# Designing a minibinder against Archease

The target is Archease from a Deltaproteobacteria bacterium.

Target sequence: MADHSFEEHVGEVRLLVRAGTLAELFAESGRALAELMTDAAGAPTGATEHVVVRARDREALLVEWINELVYRSETRKKVYTEFDVERVDDHELSVAAHGVDATDLRTAVKAATFHDLRIDEGPEGFRASVVLDV

Starting binder sequence: MTAEELEELFEYFVRLVAEEIGADKEEVRYDLELDYRRVKRAADFGFDEEELYYLFRHRVRIQIEEARRAAAQ

Predicted starting complex, target first:
Amino acid sequence: MADHSFEEHVGEVRLLVRAGTLAELFAESGRALAELMTDAAGAPTGATEHVVVRARDREALLVEWINELVYRSETRKKVYTEFDVERVDDHELSVAAHGVDATDLRTAVKAATFHDLRIDEGPEGFRASVVLDV
Amino acid sequence: MTAEELEELFEYFVRLVAEEIGADKEEVRYDLELDYRRVKRAADFGFDEEELYYLFRHRVRIQIEEARRAAAQ
């Protein structure tokens, strides 16, 4: 089970994600990003891209993950809406990401940042807070 | 970071991009202006030096790739 919410400030948006597993945390963060980039819920089929991200710890990994999606969305003119996590640990994430073409890609999110970055693990799963530059 | 330090960071990335894609520095400066404004806004929001560097580097990576894809078309 995973969900997310946003807290807005001028020029910044705080993304809050809850999930039962680390894999669900990363997938939900990708769905939250897609929500910011497009008004449309779920997209039909697009090309599948294999995305591998590495970082020194799970917090850095989350920022690198979101930023890889931003990078691909801007450079390939797509919005990534569905995610199949193939493997994840504290240092590496491998995801099959399903992107759809966007003719007028909104660039509401320019970067995930390390500012006030936090992932808390407890008995019921994970909670993350990420500041996004929009 | 101070305004002077932010300007030095901006000029560093302008030179890096110009060399990477073989472009004129003034053209690169123009192309990076919006991202520079975002970095300055983040500094006002309280981002520290490492956070600002990472933010700018991420945007620069995107600009370089977009320039390379445009040249390949």

All structures and effects described here come from computation, and none has been measured experimentally.

## Trial 1

What happens when the binder changes from Y to L at position 54, in helix 3?

Predicted affinity decreases sharply. Y54 packs against the target's V63, E64 and F114 and hydrogen-bonds to E64 and N67, whereas leucine only grazes E64. Binder R41 also loses its salt bridge to target D133, and new contacts elsewhere do not compensate. The site seems to need tyrosine's large ring and polar tip, so Y54 stays.

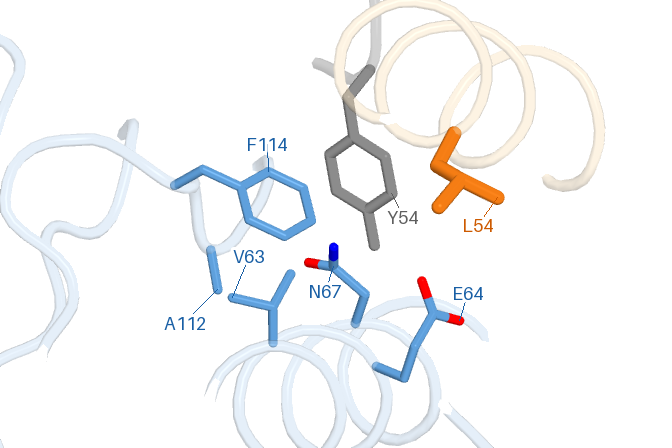
Y to L at position 54, with the old side chain gray, the new one orange, and target V63, E64, N67 and F114 blue. The close-ups each come from a single predicted structure, whose polar contacts are dashed; the text follows the consensus of the predictions, so the two can differ.

## Trial 2

How does H to F at position 58, in the binder's helix 3, affect the design?

The change is predicted to be advantageous. H58 rests against target N67, V70 and A111 and hydrogen-bonds to the backbone of K110. Phenylalanine gives up that bond but keeps the packing and extends it to Y71. A larger nonpolar ring probably suits this mostly hydrophobic patch better. This variant becomes the parent sequence, on which the next change is made.

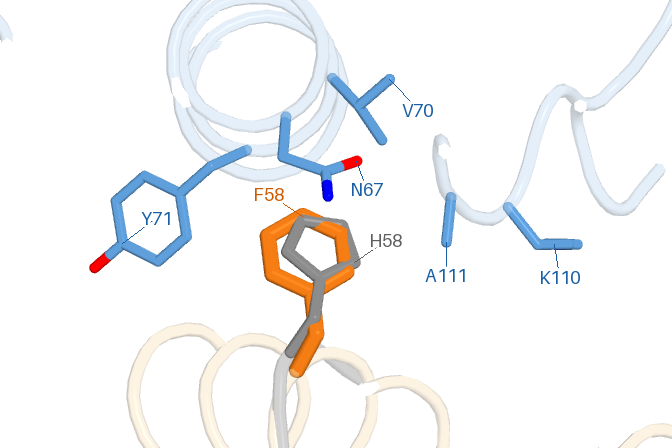
H to F at position 58, with target N67, V70, Y71, K110 and A111.

## Trial 3

What follows from I to V at position 62, in the binder's helix 3?

There is a large decrease in predicted affinity. I62 lies against target Y71 and E74, but the shorter valine reaches only E74. Binder E66 also loses its salt bridge to target K77, although binder R38 gains one to D133. The lost packing may contribute, and I62 is retained.

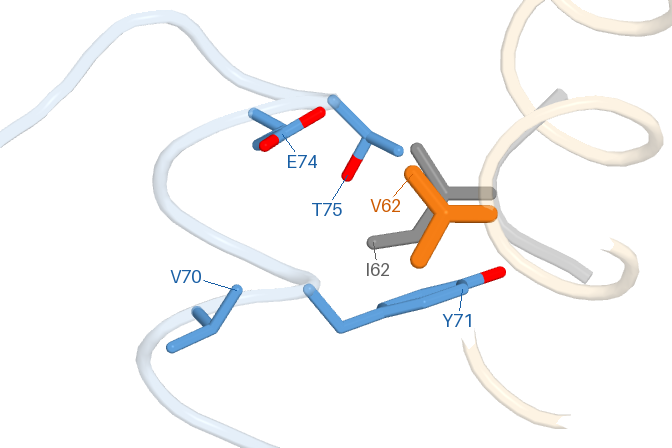
I to V at position 62, with target Y71 and E74.

## Trial 4

What is the effect of F to Y at position 47, in the loop between binder helices 2 and 3?

It is predicted to be severely damaging. F47 packs against target E12, T113 and H115, but with tyrosine the binder cannot be placed reliably. The added hydroxyl may be hard to accommodate in this parent sequence, though the contacts do not show why. F47 remains.

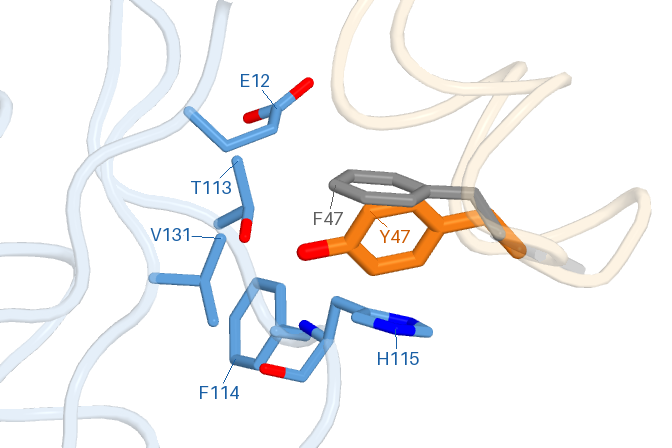
F to Y at position 47, laid onto the earlier design's pose, with target E12, T113 and H115.

## Trial 5

How does the binder fare with E to T at position 65, in helix 3?

Predicted affinity decreases. E65 packs against target Y71 and T75, and threonine keeps this packing while adding a hydrogen bond to Y71. The contacts therefore do not explain the loss. One possibility is that threonine, which branches close to the backbone, suits the helix less well. E65 is kept.

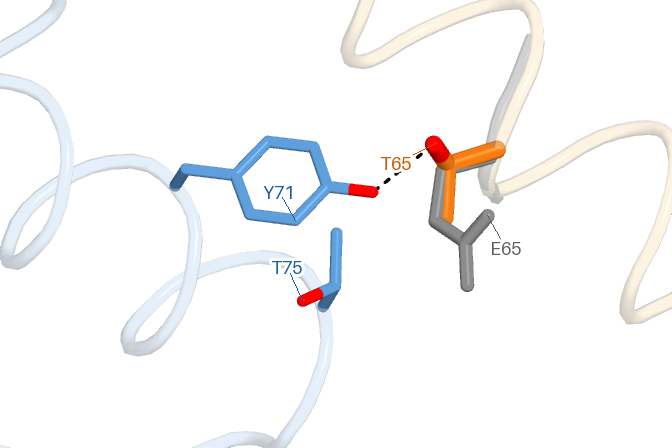
E to T at position 65, with target Y71 and T75.

## Trial 6

What does A to E at position 42, in the binder's helix 2, do?

The change is predicted to be highly damaging. A42 only brushes target E12, and the glutamate variant has no dependable modelled binding position. A longer, negative side chain near the target's acidic E12 and D133 could cause both crowding and repulsion. Alanine stays.

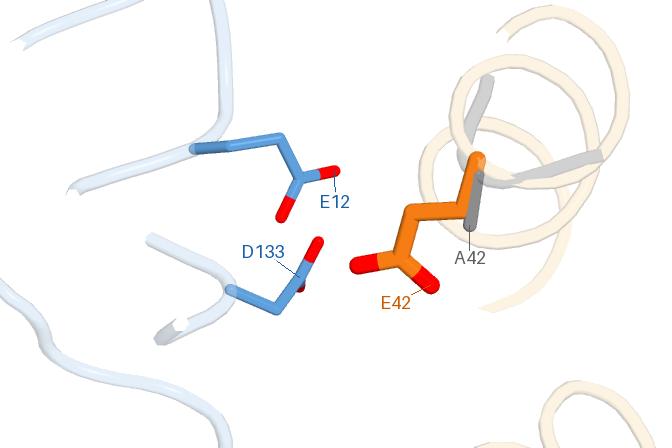
A to E at position 42, laid onto the earlier design's pose, with target E12 and D133.

## Trial 7

What results from R to M at position 61, in the binder's helix 3?

Predicted affinity decreases steeply. R61 forms a salt bridge with target E68 and lies against Y71, while methionine leaves the binder's placement uncertain. Methionine is also long and flexible but is uncharged, which suggests that the pairing with E68 matters. The parent sequence keeps R61.

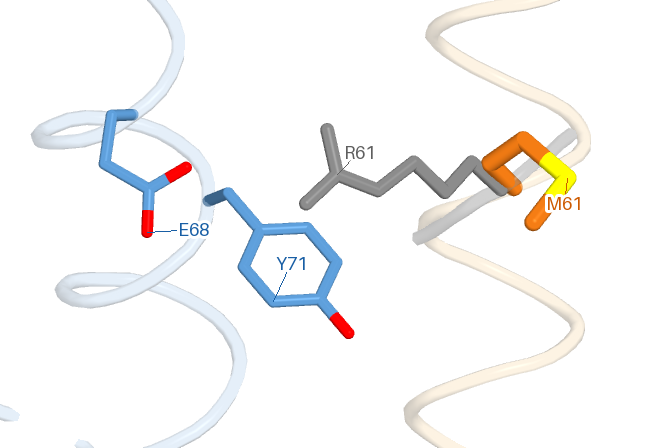
R to M at position 61, laid onto the earlier design's pose, with target E68 and Y71.

## Trial 8

How does F to Y at binder position 58 turn out?

Tyrosine is predicted to be very damaging here. F58 fits against target N67, V70, Y71 and A111, but the variant yields no trustworthy model of the complex. Since the smaller, polar histidine can occupy this site, the problem may be the hydroxyl's extra length as much as its polarity. F58 is retained.

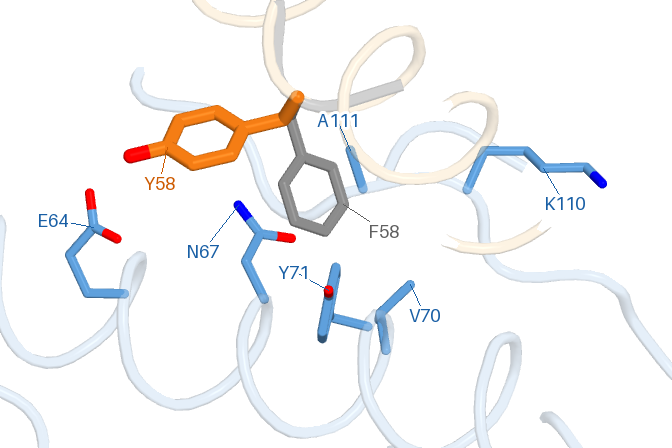
F to Y at position 58, laid onto the earlier design's pose, with target N67, V70, Y71 and A111.

## Trial 9

What happens with I to W at binder position 62?

Predicted affinity decreases greatly. I62 nestles against target Y71 and E74, whereas with tryptophan no clear binding arrangement emerges. Its bulky double ring probably does not fit against this target helix. With valine also faring poorly, the site appears selective about size or shape, and I62 stays.

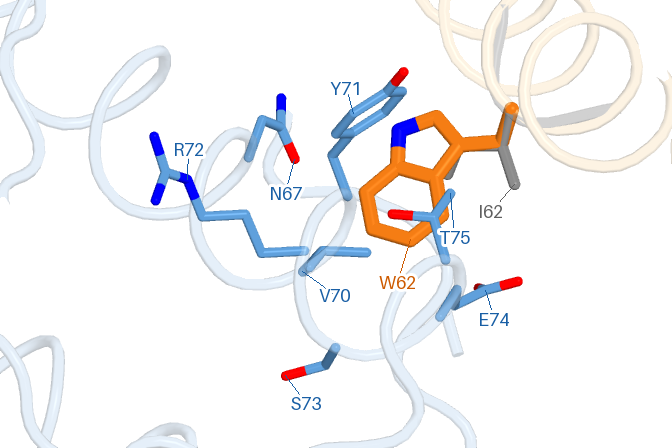
I to W at position 62, laid onto the earlier design's pose, with target V70, Y71, E74 and T75.

## Trial 10

What is the consequence of R to N at position 59, in the binder's helix 3?

This is predicted to be strongly damaging. R59 forms a salt bridge with target E74, packs against K110 and hydrogen-bonds to its backbone, despite the like charge of that lysine. The asparagine variant cannot be docked with confidence, presumably because it lacks arginine's reach and charge. R59 remains.

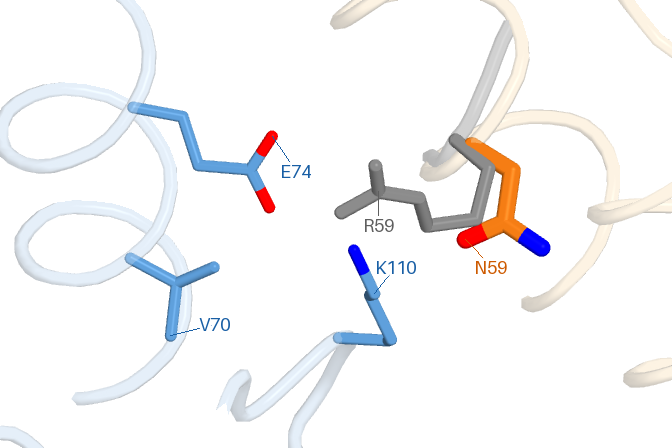
R to N at position 59, laid onto the earlier design's pose, with target E74 and K110.

## Trial 11

How does F to K at position 45, in the binder's helix 2, affect the design?

Predicted affinity increases. F45 packs against target E12 and H115. Lysine instead forms a salt bridge with E12 and a hydrogen bond to the backbone of V10, and binder R38 gains a salt bridge to target D133. This acidic patch seems better matched by a positive charge than by a nonpolar ring. The variant, carrying F58 and K45, becomes the parent sequence.

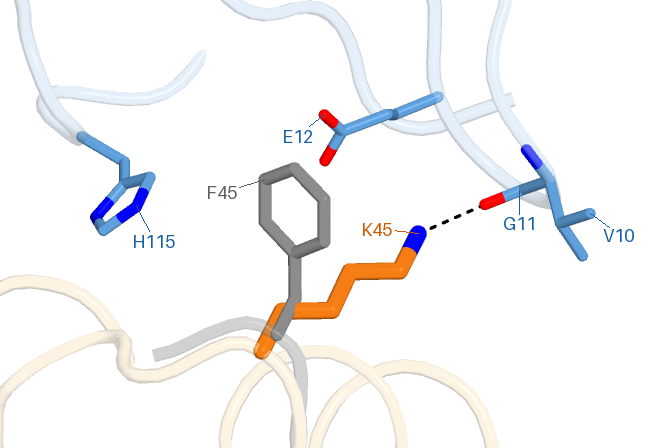
F to K at position 45, with target V10, E12 and H115.

## Trial 12

What follows from Y to Q at binder position 54?

The change is predicted to be damaging. Glutamine still touches target F114 but loses tyrosine's packing on V63 and E64 and its hydrogen bonds to E64 and N67. Binder L55 gains contact with target D133, which is not enough. Together with the leucine result, this suggests that neither a polar nor a nonpolar chain replaces what tyrosine combines. Y54 is kept.

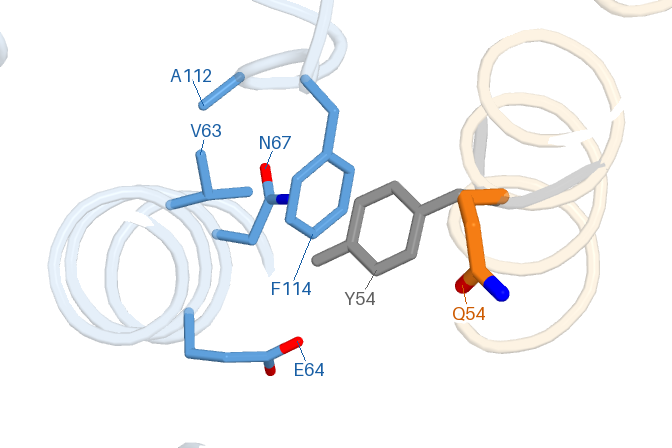
Y to Q at position 54, with target V63, E64, N67 and F114.

## Trial 13

What does F to Y at binder position 47 do now that the parent sequence carries K45?

It is predicted to be tolerated, with essentially no change in affinity. Tyrosine preserves the packing of F47 on target T113 and H115, and also packs against and hydrogen-bonds to E12. Binder K45 gains packing on E12, while binder R41 loses its hydrogen bond to the backbone of target V134.

The parent sequence differs from that of trial 4 only at position 45, so replacing the ring there may have made room for the hydroxyl. With no net gain, F47 stays.

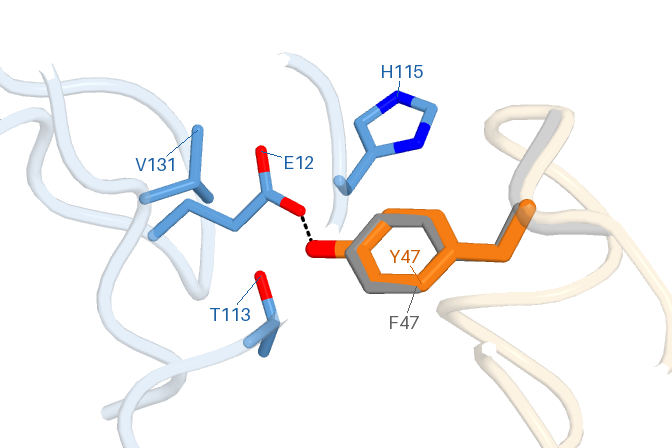
F to Y at position 47, with target E12, T113 and H115.

## Trial 14

How does the binder fare with I to L at position 62?

A large decrease in predicted affinity results. Leucine has the same size as isoleucine and still packs against target Y71 and E74, so its own contacts do not explain the drop. As with valine, binder E66 loses its salt bridge to target K77. Isoleucine's particular shape may help seat this part of the helix, and it is retained.

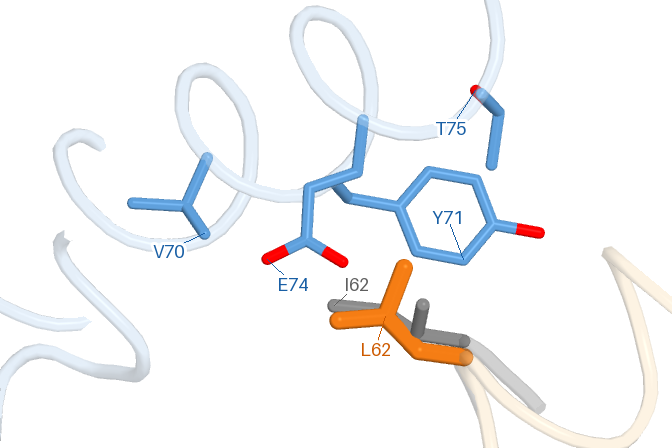
I to L at position 62, with target Y71 and E74.

## Trial 15

What is the effect of F to D at binder position 47?

Aspartate is predicted to be severely damaging. F47 covers target T113 and H115, while the variant finds no convincing position on the target. The change removes the ring and puts a negative charge near target E12, and either could be responsible. The parent sequence is unchanged.

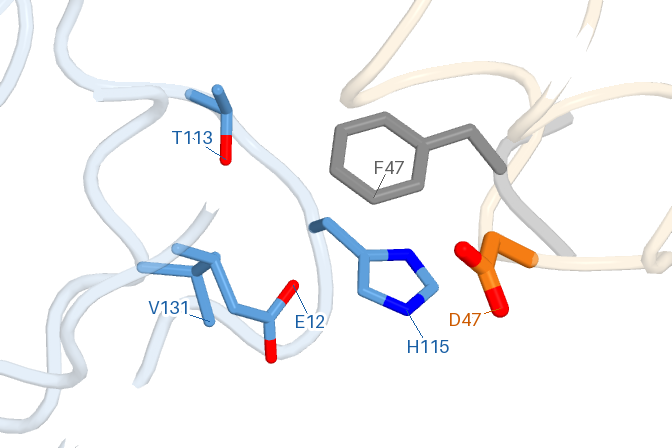
F to D at position 47, laid onto the earlier design's pose, with target E12, T113 and H115.

## Trial 16

What happens with F to A at binder position 47?

Predicted affinity decreases sharply. Unlike F47, which rests on target T113 and H115, alanine makes no consistent contact with the target. Binder K45 also loses its hydrogen bond to the backbone of target V10, and binder E51 loses its hold on H115. Removing the ring is thus harmful even without an added charge, perhaps because it steadies its neighbors. F47 stays.

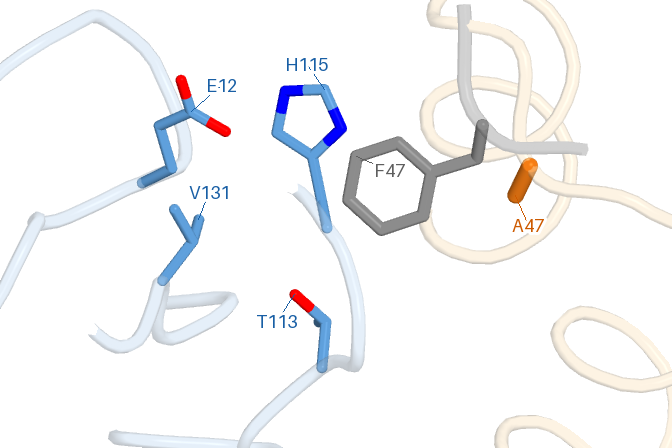
F to A at position 47, with target T113 and H115.

## The final design and what the predictions favor

The best design combines H to F at position 58 with F to K at position 45. Its predicted affinity is higher than that of the starting binder, and its interface is modelled with confidence.

Final binder sequence: MTAEELEELFEYFVRLVAEEIGADKEEVRYDLELDYRRVKRAADKGFDEEELYYLFRFRVRIQIEEARRAAAQ

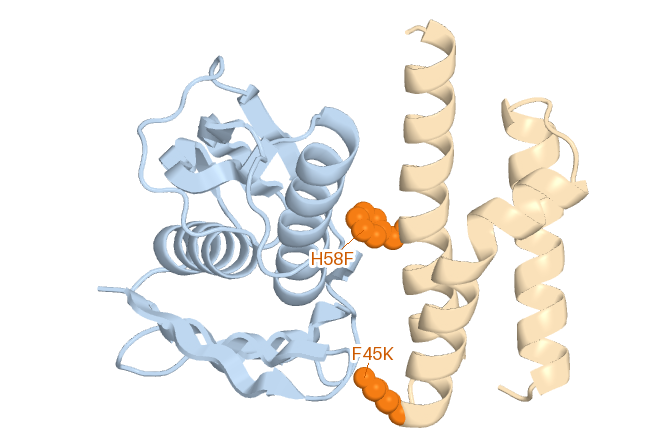
The final complex, with the target pale blue, the binder pale orange and the side chains that differ from the start as orange spheres.

The predictions favor closely fitted packing by the binder's helix 3: tyrosine at 54 against target V63, E64, N67 and F114, phenylalanine at 58 against V70, Y71 and A111, and isoleucine at 62 against Y71 and E74. Loop position 47 needs an aromatic ring over target T113 and H115, with tyrosine matching phenylalanine only alongside K45.

Around this core, the predictions favor positive side chains facing the target's acidic ones: binder K45 with E12, R59 with E74 and R61 with E68. Binder R38 and R41 also pair with target D133, though neither was varied.

The changes to avoid are those that remove the charge at binder position 59 or 61, put an acid at 42 or 47, or take away the ring at 47 or 54. Threonine at 65 is also disfavored, and even conservative changes, such as tyrosine at 58 or leucine or valine at 62, are predicted to be highly damaging.